Mutating an antibody Fv against a NUDIX family hydrolase

The target, a NUDIX family hydrolase: MELWDLYNADGIKTGNVIKRGNSIEDGYYHLAVEVWILNSNSQILIQKRSKSKKTLPNMWGMTTGCIVSGEESLEGAIREAKEEIGIDITKDEMKIFRSMTHEDTLWDVYLVKKEYDISKAILQEEEVSDIKWVSTDEIRQLLKEGLFFEYPEIYELLSEIDNNKLNI

The starting Fv, numbered sequentially along each chain: VH: EVQLQQSGAELVRAGSSVKMSCKASGYNITDDDMNWVKQRPGQGLEWIGYIDPEDGKTKYNEKFKGKTTLTVDKSSSTAYMQLRSLTSEDSAVYFCARKVFDFTNSFFAYWGQGTTLTVSS VL: DIQMTQTTSSLSASLGDRVTISCRASQDIFKKLNWYQQKPDGTVSLLIYYASNLESGVPSRFSGSGSGTDYSLTISNLEQEDIATYFCQQGRRNSTTFGGGTKLEIK

Every structure here is a computed model, and every binding outcome is a prediction rather than a measurement.

The first trial, heavy Lys99Arg/Phe103Met with light Phe30Tyr, gave a much poorer predicted binder than the starting design, which remained the parent. Heavy Phe103 had rested against target Arg49, Thr55, Leu56 and Phe149, whereas methionine reached only Leu56. Light Tyr30 kept target Glu103 but lost His102. Heavy Arg99 gained a hydrogen bond to the backbone of target Gly21, apparently too little to offset the thinner packing.

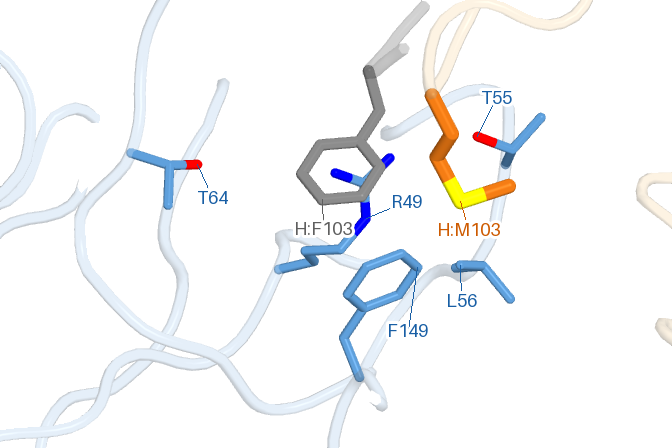
Heavy Phe103Met near target Arg49, Thr55, Leu56 and Phe149, with the old side chain gray, the new one orange and target residues blue. Dashes in these pictures mark polar contacts in a single prediction; some don't hold up in repeat predictions, and the text doesn't count them.

With light Phe30Tyr/Ser95Pro, predicted affinity fell sharply, and the pair was dropped. Light Phe30 had lain against target His102 and Glu103, while light Ser95 only grazed target Ser23. The variant could not be placed reliably. Proline restricts the backbone and may have distorted CDR-L3, though its effect was not isolated.

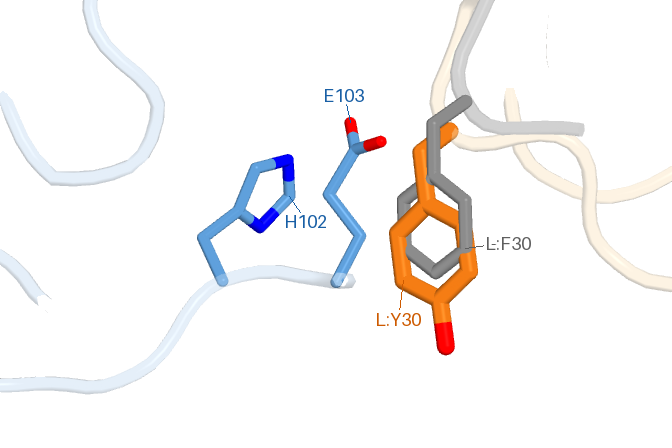
Light Phe30Tyr beside target His102 and Glu103.

Heavy Tyr50Trp/Phe101Trp with light Tyr49Phe was far less likely to bind, by the model, and was discarded. Heavy Trp50 lost the tyrosine's contact with target Asn22, and heavy Trp101 kept target Gly21 but lost Trp4 and Arg20. Larger rings evidently did not guarantee more packing. Light Phe49 still touched target Thr55 but, lacking a hydroxyl, no longer hydrogen-bonded to the target's Lys54 backbone.

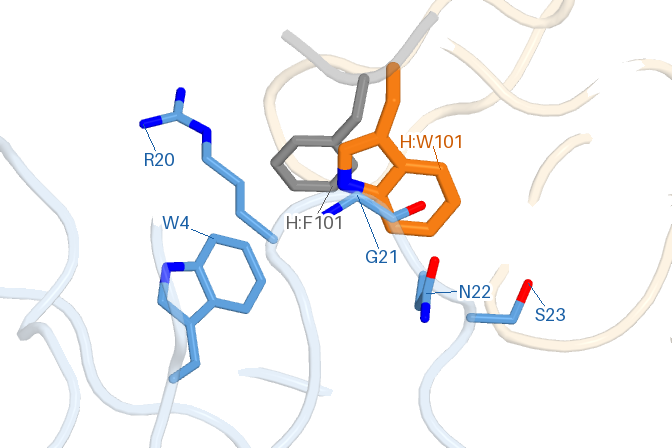
Heavy Phe101Trp near target Trp4, Arg20 and Gly21.

The next trial combined heavy Phe103Asp with light Phe30Met. Predicted affinity dropped steeply, so the parent stood. Heavy Asp103 formed a salt bridge with target Arg20 but abandoned all of the phenylalanine's packing, and light Met30 lost target His102. A charge pair was probably a poor trade for covering the target's nonpolar Leu56 and Phe149.

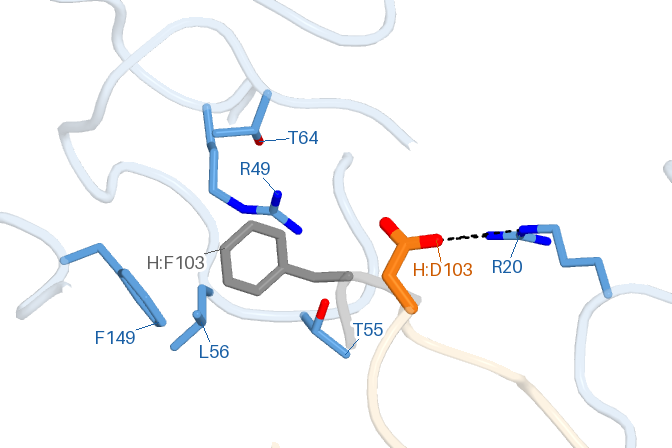
Heavy Phe103Asp among target Arg20, Arg49, Leu56 and Phe149.

Heavy Phe103Met with light Arg93Lys/Asn94Thr made a far poorer predicted binder and was set aside. Light Arg93 had hydrogen-bonded to the backbone of target Ile24, Glu25, Tyr28 and Glu103 and formed a salt bridge with Asp26. Light Asn94 had lain along target Gly21 to Ser23. No dependable pose emerged for the variant. Lysine keeps the charge but lacks arginine's broad guanidinium group, which can donate hydrogen bonds in several directions.

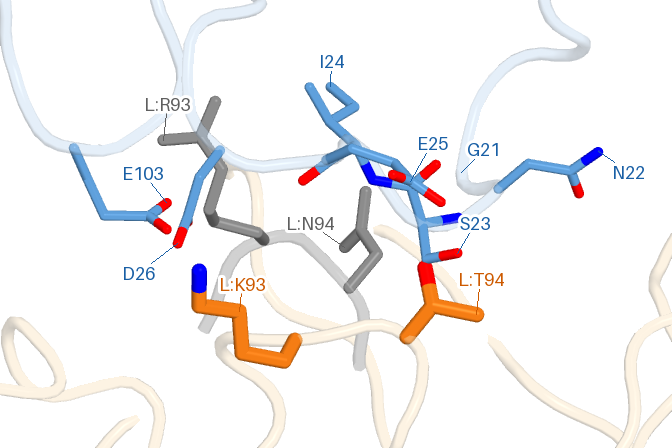
Light Arg93Lys/Asn94Thr, overlaid on the parent's pose, beside target Gly21 to Asp26 and Glu103.

For heavy Phe103Met/Thr104Phe with light Phe30Tyr, predicted affinity rose, and this design became the parent. Heavy Thr104 had touched only target Trp107, whereas phenylalanine also reached His30, Ala32 and Cys66, a largely nonpolar patch on the target's strands that suits an aromatic ring. Heavy Met103 now lay against target Arg49, Leu56 and Phe149, and light Tyr30 retained target His102 and Glu103. Both had appeared in the first trial, which points to heavy Phe104 as the likely source of the gain without proving it.

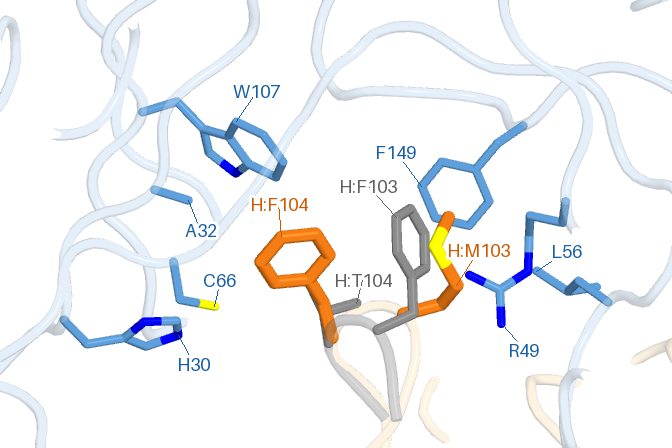
Heavy Phe103Met/Thr104Phe with target His30, Ala32, Arg49, Leu56, Cys66, Trp107 and Phe149.

Heavy Tyr50His/Phe104Ile with light Ser95Leu was much less likely to bind than this parent, by the model, and was not kept. The mutations replaced the rings lying on target Asn22 and on the Trp107 patch, and enlarged a residue near target Ser23. Isoleucine may have been too short to span that patch, but the pose was too uncertain to tell.

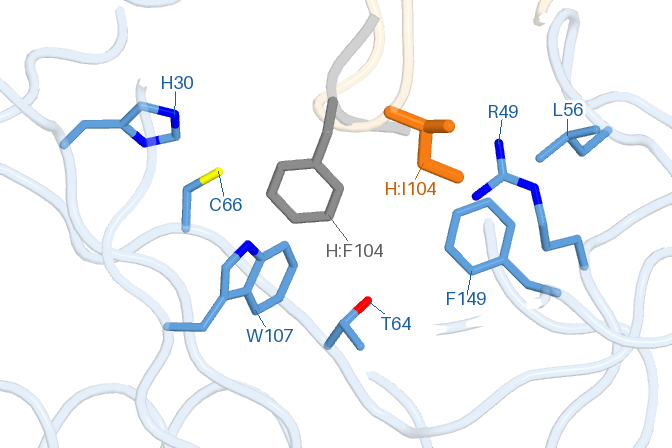
Heavy Phe104Ile near target His30, Cys66 and Trp107.

Light Arg93Lys/Asn94Thr was then tried without other mutations. Predicted affinity fell far below the parent's, and the pair was rejected. Again the model found no convincing pose. These substitutions were therefore damaging enough by themselves, plausibly because they disturbed CDR-L3's hold on the target loop from Gly21 to Tyr28.

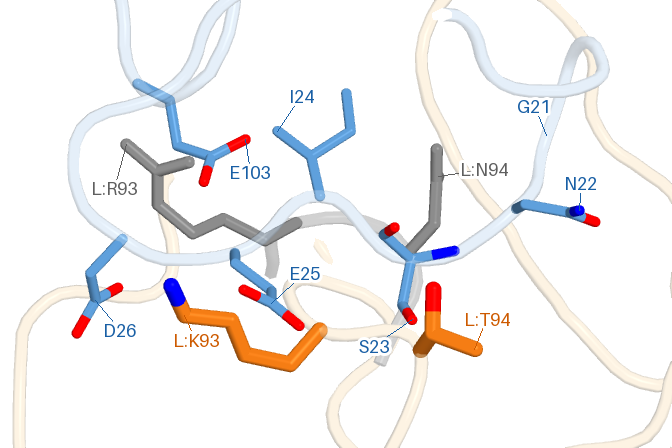
Light Arg93Lys/Asn94Thr, superposed on the parent's pose, along target Gly21 to Asp26.

Light Tyr30Met/Tyr50Ile/Arg93Leu yielded a much poorer predicted binder, leaving the parent in place. Light Tyr30 had covered target His102 and Glu103, and light Tyr50 had met target Phe149. The variant's placement was unreliable, but leucine's side chain can supply neither arginine's hydrogen bonds nor its salt bridge to target Asp26.

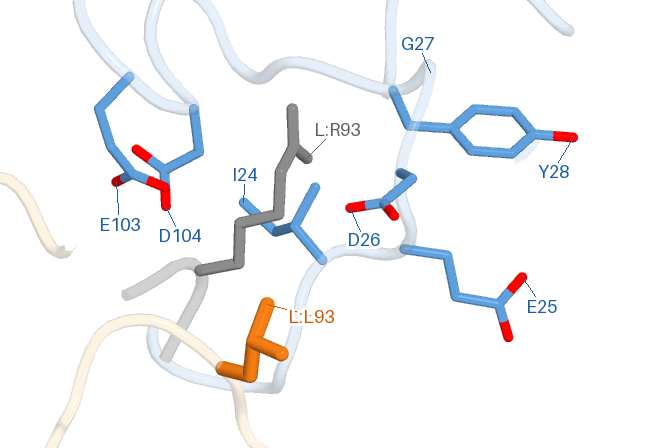
Light Arg93Leu, set onto the parent's pose, near target Ile24, Asp26, Tyr28 and Glu103.

Heavy Asp31Tyr/Phe101Tyr was a better predicted binder and took over as parent. Heavy Tyr31, like the aspartate, only brushed target Lys19. Heavy Tyr101 preserved the packing on target Trp4, Arg20 and Gly21 and added a hydrogen bond from its own backbone to Arg20. Keeping the six-membered ring may have suited this spot, but the new bond did not involve the hydroxyl, and neither mutation can be credited alone.

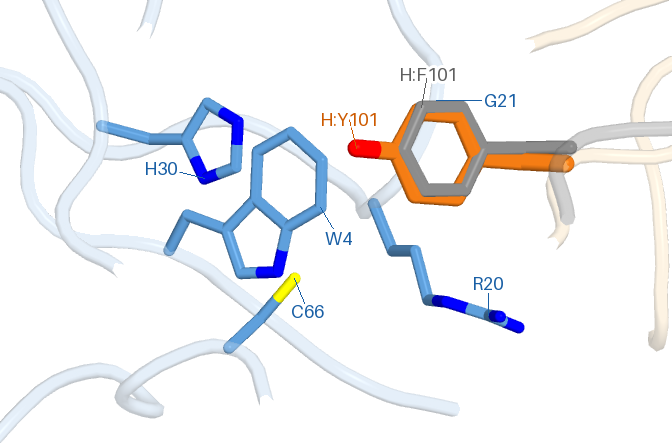
Heavy Phe101Tyr against target Trp4, Arg20 and Gly21.

With heavy Lys99Arg/Asn105Ile/Phe107Tyr, predicted affinity rose, and all three mutations were carried forward. Heavy Arg99 hydrogen-bonded to the backbone of target Gly21, which lysine had scarcely reached. Heavy Ile105 put a nonpolar side chain against target Leu56, where asparagine had made no lasting contact. Heavy Tyr107 kept its packing on target Thr55 and added a hydrogen bond to it. Together these seem to have outweighed losses elsewhere, including heavy Asp33's salt bridge to target Lys19. Arginine had made the same bond in the first trial, so that bond alone did not ensure a gain.

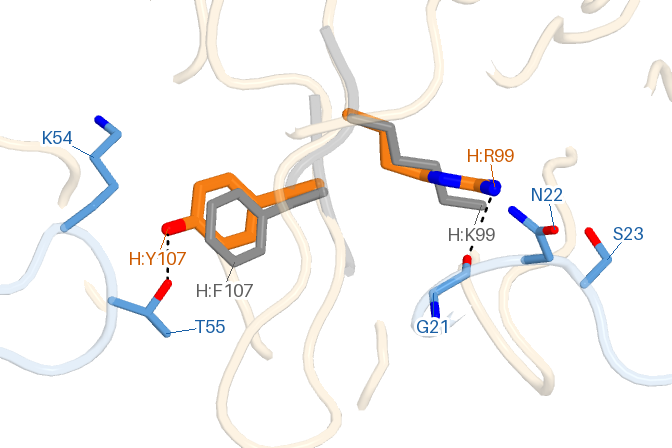
Heavy Lys99Arg/Phe107Tyr near target Gly21, Lys54 and Thr55.

Heavy Tyr101Phe/Asp102Arg with light Arg93Leu was far less likely to bind, by the model, and was abandoned. Besides undoing the tyrosine, it reversed the charge of heavy Asp102, which had formed salt bridges with target Arg20, Arg49 and Lys53. Repulsion there, along with the loss of light Arg93's network, is a reasonable explanation, though no trustworthy pose was available to check it.

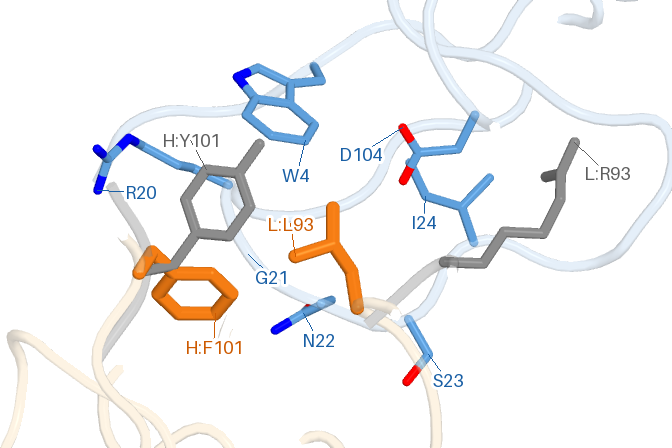
Light Arg93Leu and heavy Tyr101Phe, overlaid on the parent's pose, near target Trp4, Arg20, Ile24 and Asp104.

Heavy Asp52Leu with light Arg93Tyr lowered predicted affinity, so the parent was retained. Heavy Leu52 gave up the salt bridge to target Lys19 and settled against Asn22 and Ser23. Light Tyr93 hydrogen-bonded to the backbone of target Ile24 and touched Glu103 and Asp104, but lost the other hydrogen bonds and the Asp26 salt bridge. Packing apparently could not replace the charge pairs.

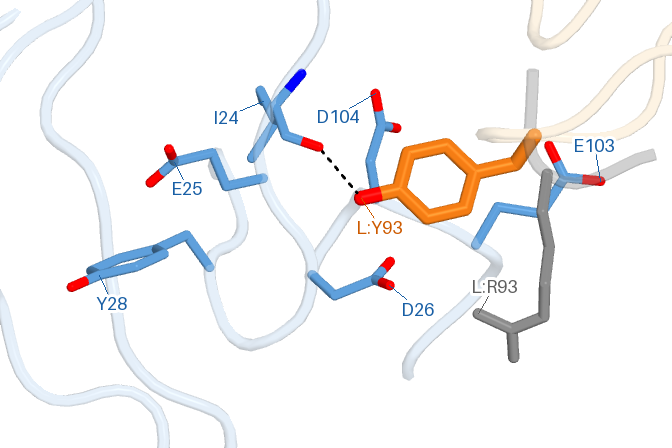
Light Arg93Tyr near target Ile24, Asp26, Glu103 and Asp104, with the parent laid onto the variant's pose.

Heavy Tyr101Trp/Phe104Pro with light Arg93Lys proved a much poorer predicted binder and was not adopted. Heavy Trp101 kept the packing this time but lost the backbone hydrogen bond to target Arg20. Heavy Pro104 left the target's Trp107 patch altogether. Light Lys93 still paired with target Asp26 and bonded to the Ile24 backbone, yet lost the remaining hydrogen bonds, suggesting that charge was only part of arginine's role.

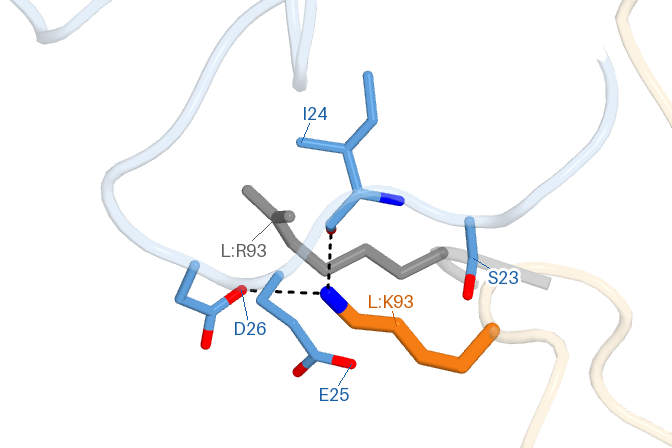
Light Arg93Lys beside target Ile24, Glu25 and Asp26, with the parent superposed on the variant's pose.

The best design carried heavy Asp31Tyr/Lys99Arg/Phe101Tyr/Phe103Met/Thr104Phe/Asn105Ile/Phe107Tyr and light Phe30Tyr. It was a far better predicted binder than the start, with a confidently modeled interface.

Its sequence: VH: EVQLQQSGAELVRAGSSVKMSCKASGYNITYDDMNWVKQRPGQGLEWIGYIDPEDGKTKYNEKFKGKTTLTVDKSSSTAYMQLRSLTSEDSAVYFCARRVYDMFISYFAYWGQGTTLTVSS VL: DIQMTQTTSSLSASLGDRVTISCRASQDIYKKLNWYQQKPDGTVSLLIYYASNLESGVPSRFSGSGSGTDYSLTISNLEQEDIATYFCQQGRRNSTTFGGGTKLEIK

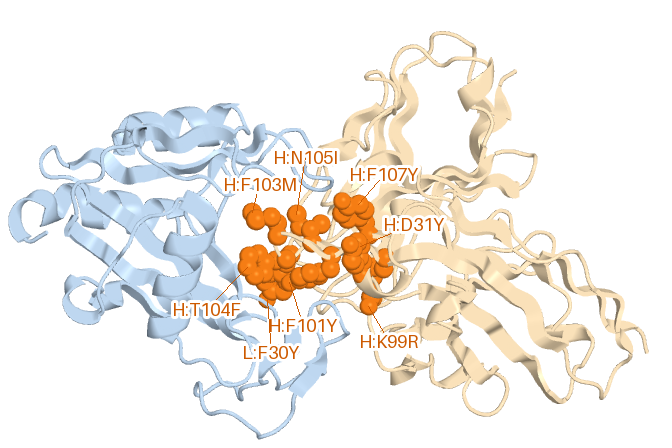
The whole final complex, with the target pale blue, the binder pale orange and side chains that differ from the start as orange spheres.

The predictions favor a CDR-H3 that covers the target's nonpolar surfaces: phenylalanine at heavy 104 against target His30, Ala32, Cys66 and Trp107, methionine or phenylalanine at heavy 103 against target Leu56 and Phe149, and isoleucine at heavy 105 beside target Leu56. They also favor tyrosines at heavy 101, on target Trp4 and Arg20, and at heavy 107, on target Thr55, with an aromatic ring at light 30 over target His102 and Glu103.

Around that packing, the models favor matched charges and hydrogen bonds to the target's backbone: heavy Asp102 among target Arg20, Arg49 and Lys53, heavy Asp52 at target Lys19, heavy Arg99 at target Gly21, and light Arg93 and Asn94 along the target's Gly21 to Tyr28 loop. Every variant that replaced light Arg93 was a poorer predicted binder. The predictions also argue against a positive charge at heavy 102, an acid at heavy 103, tryptophan at heavy 101, losing the rings at heavy 50 or 104, and proline or leucine at light 95. All of these mutations were tried in combination, so the evidence for any single one remains an inference.